# A Nanobody Against a DUF3795 Domain-Containing Protein

The target is a DUF3795 domain-containing protein from Methanobacteriaceae: MKMPEKIDNMMFAPCGMNCKLCIKHISKSNPCPGCLIDSPNKTKNALKCKIKKCLETKRVKYCGRCSEFPCKLMKKQDKNYKKRYNYSTLDNAKRITYTGINRIMLEDKLNWECPSCGGIISIQERVCSDCGLNKED

The starting binder is a nanobody, numbered sequentially from its first residue: QVQLVESGGGLVQVGGSLRLSCVVSGSIPSRYLLGWYRQAPGKRREMVADINSLGETFYAGSVKGRFTISRDNAKKTSYLQMNNVKPEDTGVYYCRLLTFHSYWGQGTQVTVSS

Here is the predicted structure of the unmutated complex.
Amino acid sequence: MKMPEKIDNMMFAPCGMNCKLCIKHISKSNPCPGCLIDSPNKTKNALKCKIKKCLETKRVKYCGRCSEFPCKLMKKQDKNYKKRYNYSTLDNAKRITYTGINRIMLEDKLNWECPSCGGIISIQERVCSDCGLNKED
Amino acid sequence: QVQLVESGGGLVQVGGSLRLSCVVSGSIPSRYLLGWYRQAPGKRREMVADINSLGETFYAGSVKGRFTISRDNAKKTSYLQMNNVKPEDTGVYYCRLLTFHSYWGQGTQVTVSS
């Protein structure tokens, strides 16, 4: 999957995940459309997401704007993503309040676009989806 | 390799002005963010201002209207003009170039005195 010229702000999940960088989104088979897209093509895990259900109950659009931020659910997710992928969803969720989604998406395009072919490098695999280039930290 | 060298830090009085410079050496790709971060003692390094390869500028809310980022493409230099400085602007200011890789300068100290 090629990295777009501009990453759509709808790809920024309420929990701070950039769905454009998710391995399930760049999958060749039944790709996830993103957490904010209403589609039957979502994964079972996306449909059952506890963080998304919490936001619907509290009527809050993004976790970074929640009065209880950072909550236990967000801290648990962030700890897992940091450990496994060196990627902080908690930091991204907070940055929406002082950096803004547009700048976050520009930074992610620069950092995760393959310089060889323009493919997307996922945070989980750190490998270009098209040419197989490995991302070094 | 890419290297970043900051200059222009020092002591400045509250309400005063200071200009920081960051010279980039090495090859720069056509797409980038070039800008400034700051870190006060005991706090996280935070974004202050960025300019992209298209000339678009981005500012932290705490500095908007007081600080101005600019660049000189021929000199490969970014400038941070700091006006009407406040005590909370005290910290180490780092230049950052983000491409596919992230490059940082060594930092320059800015101290705002009353």

Every structure and every effect on binding described here is computed; treat them as reasonable guesses from a structure prediction model, not as measurements.

## Trial 1: D50->S and F100->E

This trial makes two mutations in the starting nanobody, which serves as the first reference. D50, in CDR2, forms a salt bridge with the target's helix residue R103. F100, in CDR3, packs against the target's loop residues E113, P115, I121 and K135, and its backbone hydrogen-bonds to K135. D50->S swaps a charged side chain for a small polar one, while F100->E swaps an aromatic ring for an acid.

The pair is predicted to be harmful, so the reference stays as it is. The model gives no dependable placement for the variant, so its new contacts can't be described. Losing the charge opposite R103 and losing the ring at 100 are both plausible causes, and this trial can't separate them.

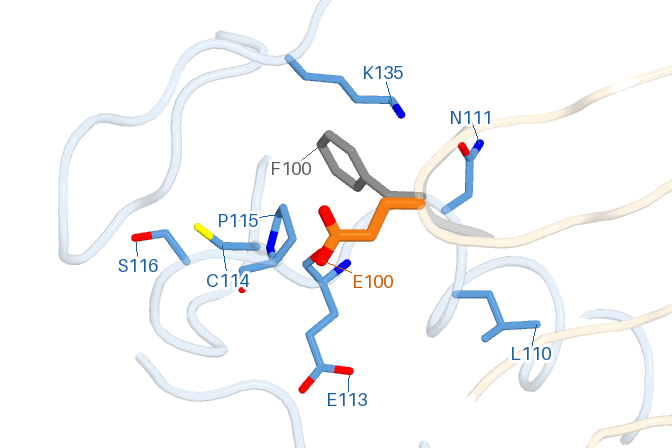
The F100->E mutation laid onto the reference pose, with the old side chain in gray, the new one in orange and target residues including E113, P115 and K135 in blue. Here and below, any dashes link polar atoms that lie close in one sampled model; the text goes by what most predictions agree on, which may be fewer bonds.

## Trial 2: F100->D

Here F100 changes alone, to aspartate. In the reference, its ring lies against the target's E113, P115, I121 and K135, and its backbone hydrogen-bonds to K135.

The variant comes out behind in the prediction, and the reference is kept. Its pose is too uncertain to read contacts from. A likely reason is that aspartate gives up the ring's hydrophobic surface and brings a negative charge near the target's own E113. Because nothing else changed, the setback belongs to this mutation.

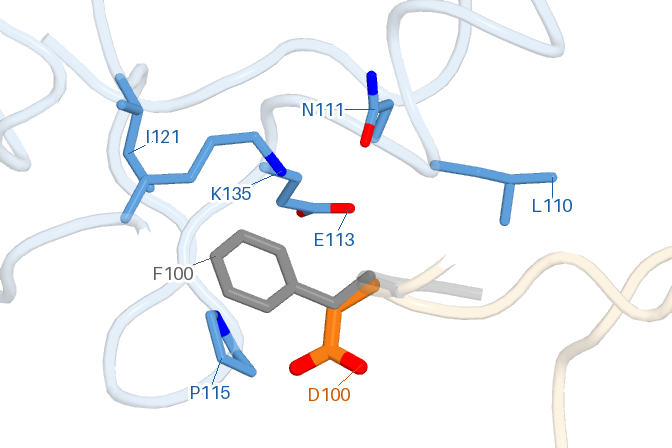
The F100->D mutation laid onto the reference pose, near target residues E113, P115, I121 and K135.

## Trial 3: R31->S, F58->Y and F100->D

Three binder positions change together. R31, in CDR1, forms a salt bridge with the target's E5 and also sits near K109, which carries the same positive charge. F58, in CDR2, packs on the target's R103 and L106. F100 holds its place against the E113, P115, I121 and K135 loops. The mutations shorten R31 to an uncharged serine, add a hydroxyl to the ring at 58 and put aspartate at 100.

In the prediction this combination is harmful, and the reference does not change. Again the variant has no trustworthy pose. F100->D was already unfavorable by itself, so it probably contributes here; what R31->S and F58->Y add remains unknown.

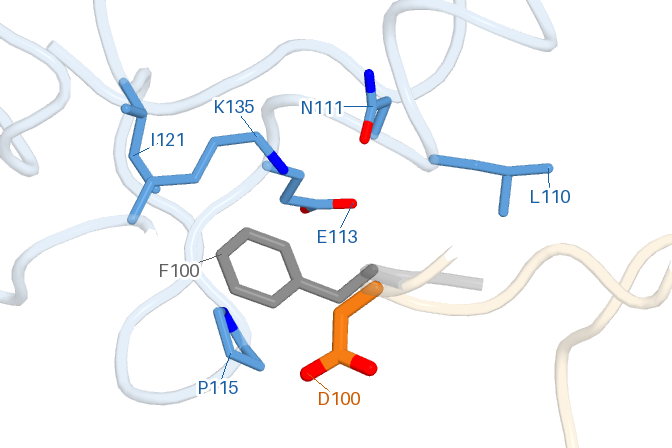
The F100->D mutation from this three-part variant, laid onto the reference pose near target residues E113, P115, I121 and K135.

## Trial 4: D50->E

This single mutation keeps the negative charge at position 50 but lengthens the side chain. In the reference, D50 forms a salt bridge with the target's R103.

The longer acid is predicted to be harmful, and D50 stays in the reference. No reliable set of new contacts is available. Since the charge is unchanged, the likely issue is size: the extra length may not fit the space that aspartate occupies beside R103.

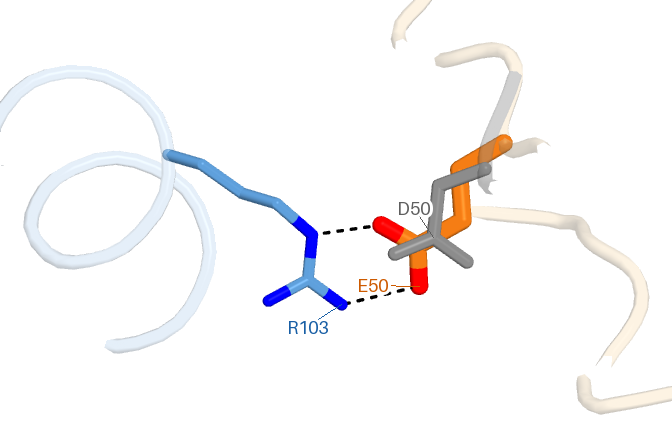
The D50->E mutation beside target residue R103.

## Trial 5: F58->Y and L98->F

F58 of the binder packs on the target's R103 and L106, and L98, in CDR3, packs on the helix residues E107 and L110. This trial turns F58 into tyrosine and L98 into phenylalanine, making both side chains larger.

The variant falls behind the reference in the prediction and is not carried forward. Its placement is too unsure to show what either new side chain touches. One possibility is that the added bulk is hard to accommodate, but the trial doesn't reveal which of the two positions is responsible.

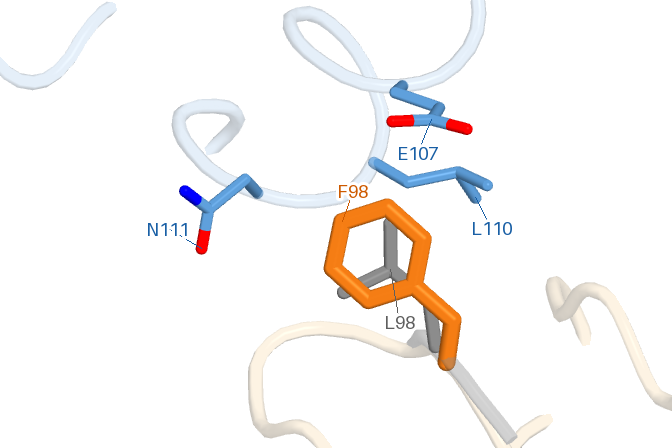
The L98->F mutation near target residues E107, L110 and N111.

## Trial 6: R31->K

The binder's R31 forms a salt bridge with the target's E5 while lying near the like-charged K109. This mutation replaces it with lysine, which keeps the positive charge on a different side chain.

The swap is predicted to be helpful, and the design carrying K31 becomes the reference. In the new model K31 is still near K109, but the salt bridge to E5 is not seen. Elsewhere, the binder's R44 exchanges a salt bridge with the target's D91 for packing on Y98, and L33 no longer packs on E107. These contacts don't explain the gain; on paper, they look more like losses.

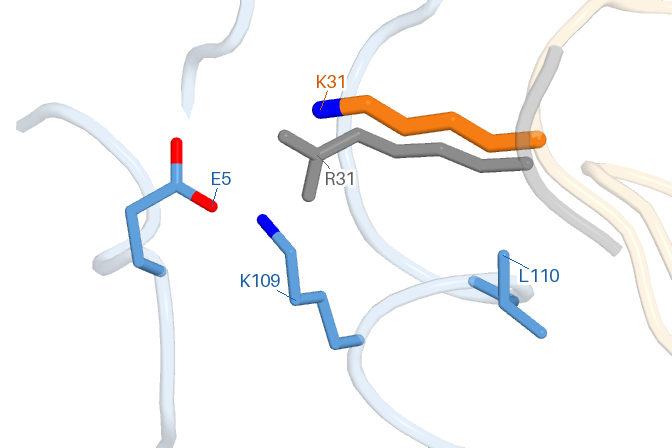
The R31->K mutation near target residues E5, K109 and L110.

## Trial 7: L98->P

L98 of the binder packs on the target's E107 and L110. The mutation puts proline there, a smaller side chain that also restricts the backbone of the CDR3 loop.

This variant comes out behind, so the reference keeps L98. The model offers no firm pose for it. Proline's rigidity may disturb the loop, and its smaller side chain has less surface to offer L110.

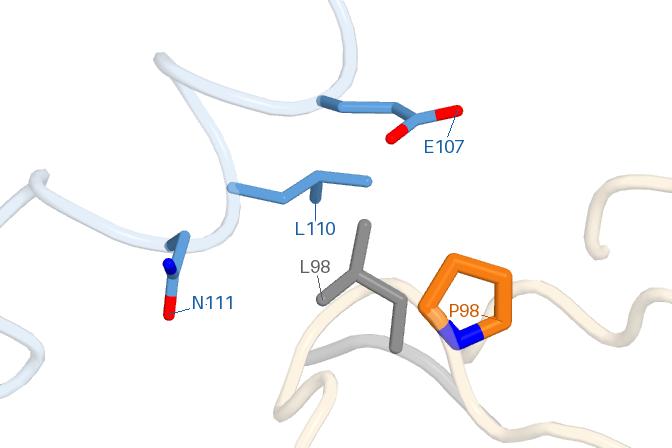
The L98->P mutation laid onto the reference pose, near target residues E107, L110 and N111.

## Trial 8: N52->Y, F58->V and S102->A

Two of these three positions have no steady contact with the target in the reference: N52, in CDR2, and S102, in CDR3. The third, F58, packs on R103. The mutations give position 52 a large aromatic ring, trim position 58 to valine and remove the hydroxyl at 102.

Together they are predicted to be helpful, and all three enter the reference. Y52 now packs on the target's L106 and L110, V58 still packs on R103, and A102 touches nothing steadily. L33 gains packing on R103 and E107, and the backbone of E56 hydrogen-bonds to R103; in exchange, R44 loses Y98 and L98 loses L110. The new ring over two leucines is the likeliest source of the gain, though the three mutations were never separated.

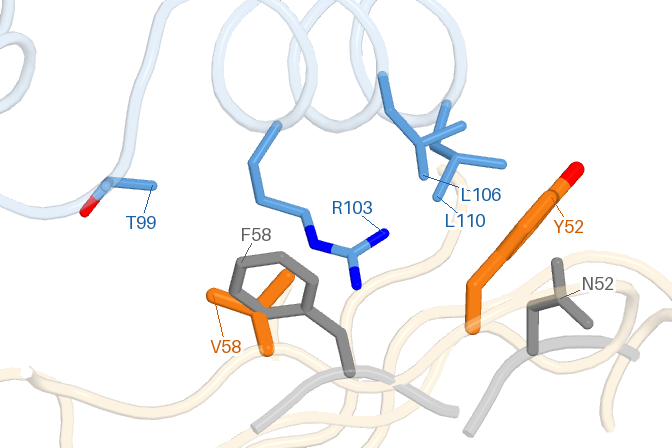
The N52->Y and F58->V mutations near target residues T99, R103, L106 and L110.

## Trial 9: Y52->R

This trial changes only the recently introduced Y52, which packs on the target's L106 and L110. Arginine is also long, but it carries a positive charge in place of the aromatic ring.

The mutation is predicted to be strongly harmful, and Y52 remains. The variant's pose can't be relied on. Arginine is probably a poor partner for two leucines, and the target's R103 nearby carries the same charge.

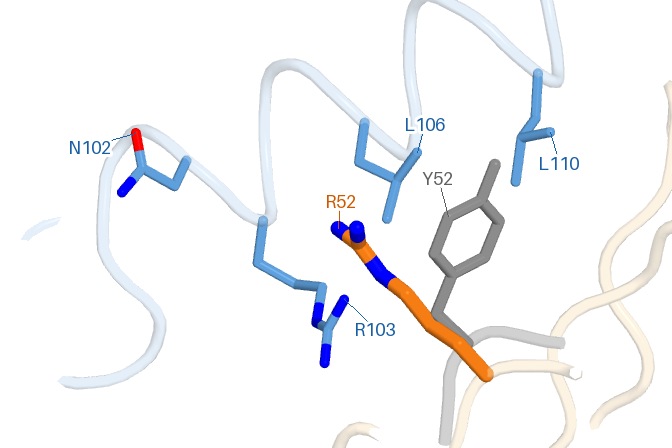
The Y52->R mutation laid onto the reference pose, near target residues N102, R103, L106 and L110.

## Trial 10: V58->Q and R96->Y

V58 of the binder packs on the target's R103, and R96, in CDR3, forms a salt bridge with E107. The mutations put a polar glutamine at 58 and an uncharged aromatic tyrosine at 96.

Despite some new contacts, the pair comes out behind in the prediction, and the reference stands. The side chain of Q58 hydrogen-bonds to R103 and to the backbone of T99, and it also packs on R103. L98 regains L110. Y96, however, has no steady target contact, and E56 loses its backbone hydrogen bond to R103. The lost charge pairing with E107 may outweigh what Q58 gains, but the two mutations were not tested apart.

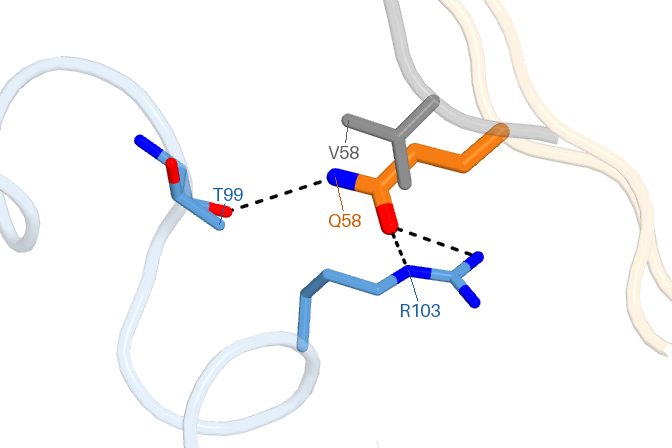
The V58->Q mutation near target residues T99 and R103.

## Trial 11: L33->P, Y52->Q and V58->A

Three binder residues that face the target's helix change at once. L33, in CDR1, packs on R103, L106, E107 and L110; Y52 packs on L106 and L110; V58 packs on R103. Their replacements are a rigid proline, a polar glutamine and a small alanine.

The prediction puts this variant far behind, and the reference is unchanged. No confident new contacts can be given. All three mutations reduce or alter the hydrophobic surface facing the helix, which probably hurts, but the blame can't be divided among them.

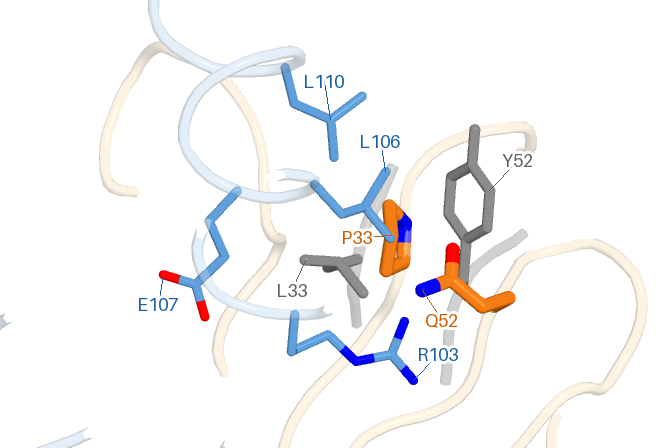
The L33->P and Y52->Q mutations laid onto the reference pose, near target residues R103, L106, E107 and L110.

## Trial 12: T57->D and V58->F

T57, in the binder's CDR2, makes only slight contact with the target's R103, while its neighbor V58 packs on that same residue. The mutations give position 57 a negative charge and return position 58 to the phenylalanine of the starting design.

This pair is predicted to be helpful, and both mutations join the reference. F58 packs on N102, R103 and L106, while D57 has no steady contact. Y37 gains a hydrogen bond to R103 and M47 packs on it, although R96 now also lies near this like-charged residue. L33 loses its packing on R103, and E56 its backbone hydrogen bond there. The larger ring at 58 offers the clearest explanation, but a contribution from D57 can't be excluded.

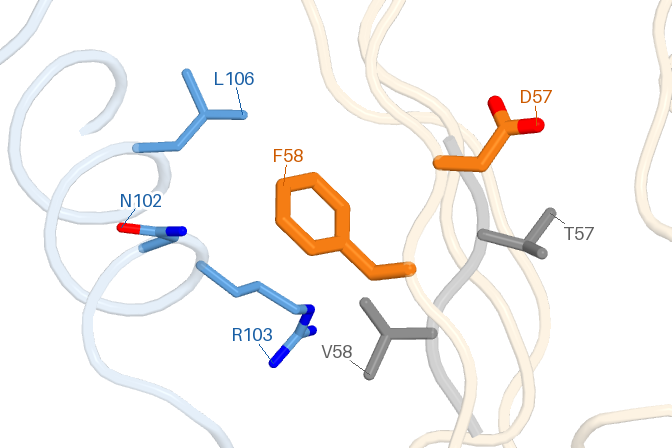
The T57->D and V58->F mutations near target residues N102, R103 and L106.

## Trial 13: R96->D

The binder's R96 forms a salt bridge with the target's E107 and lies near the like-charged R103. This single mutation reverses its charge.

The reversal is predicted to be harmful, so R96 is retained. D96 makes no steady target contact, not even with R103. L33 also stops packing on E107, M47 stops packing on R103, and D50 is no longer near E107. The likely cause is the lost attraction to E107, whose negative charge aspartate shares.

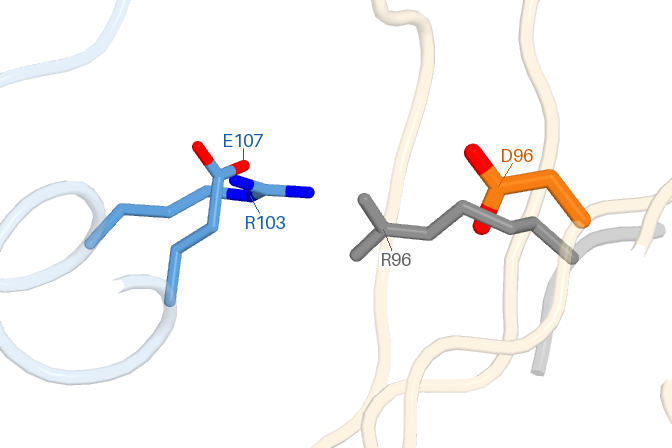
The R96->D mutation near target residues R103 and E107.

## Trial 14: L33->D, D50->Y and L98->N

L33 of the binder packs on the target's L106, E107 and L110. D50 forms a salt bridge with R103 and lies near the like-charged E107. L98 packs on E107, L110 and N111. The mutations place an acid at 33, an uncharged ring at 50 and a polar amide at 98.

In the prediction, the variant lands far behind the reference and is set aside. Its pose is not dependable. Polar groups replace two hydrophobic contacts while the charge facing R103 disappears, a plausible reason for so large a drop, though no single mutation can be held responsible.

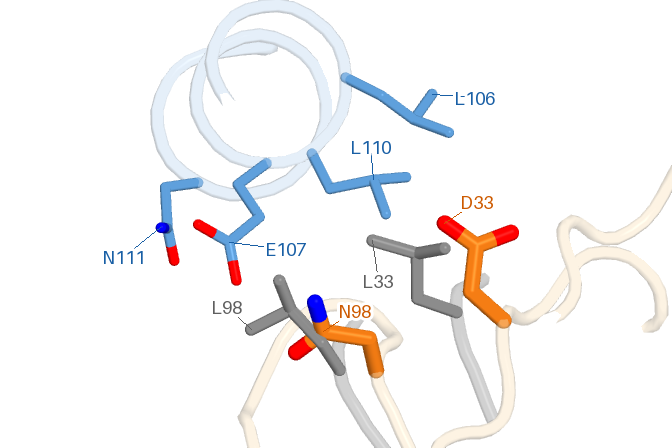
The L33->D and L98->N mutations laid onto the reference pose, near target residues L106, E107, L110 and N111.

## Trial 15: Y52->F and L54->F

Y52 of the binder packs on the target's L106, while L54, also in CDR2, has no steady contact. Here Y52 loses its hydroxyl and L54 becomes a larger aromatic residue.

The pair is predicted to be harmful, and the reference keeps Y52 and L54. F52 actually touches more of the target, packing on R103, L106 and L110, while F54 grazes L106 and F58 gains T99. But the binder's pose shifts: L33 loses both L106 and L110, and K31 moves away from K109. The lost leucine contacts may cost more than the new rings bring, with neither mutation isolated.

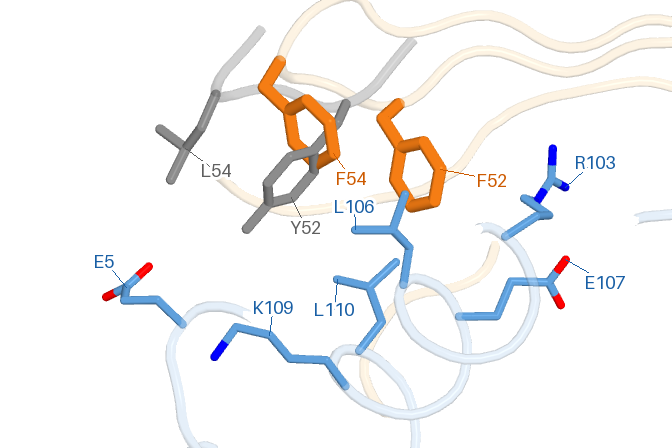
The Y52->F and L54->F mutations near target residues E5, R103, L106, K109 and L110.

## The resulting design

The best design overall is the reference set in trial 12. It differs from the start by R31->K, N52->Y, T57->D and S102->A, with F58 restored, and is predicted to bind far better. Its modelled interface, held with moderate confidence, includes a salt bridge between K31 and the target's E5.

The final sequence is: QVQLVESGGGLVQVGGSLRLSCVVSGSIPSKYLLGWYRQAPGKRREMVADIYSLGEDFYAGSVKGRFTISRDNAKKTSYLQMNNVKPEDTGVYYCRLLTFHAYWGQGTQVTVSS

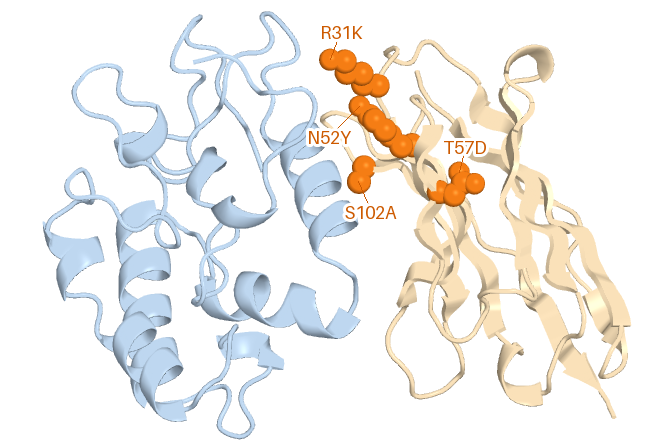
The whole final complex, with the target in pale blue, the binder in pale orange and the side chains that differ from the start as orange spheres.

## What this target wants from a binder

The predictions favor a hydrophobic center framed by well-placed charges. The center faces the target's helix, where L106 and L110 call for leucine at binder positions 33 and 98 and an aromatic side chain at 52. Tyrosine is the best-supported choice at 52; arginine there is strongly disfavored. Proline at 98 is also predicted to hurt, while the other changes at 33 and 98 failed only in company.

Phenylalanine suits position 58, beside R103 and L106, though its return came together with T57->D. Position 100 favors phenylalanine against P115 and I121, and aspartate there should be avoided.

The charges need to match their partners. Aspartate at 50 suits R103, and even glutamate is predicted to be worse. Arginine at 96 suits E107, and reversing its charge is unfavorable. Lysine at 31 is favored over arginine, for reasons the contacts leave unclear. D57 and A102 touch nothing steadily, so their value remains open.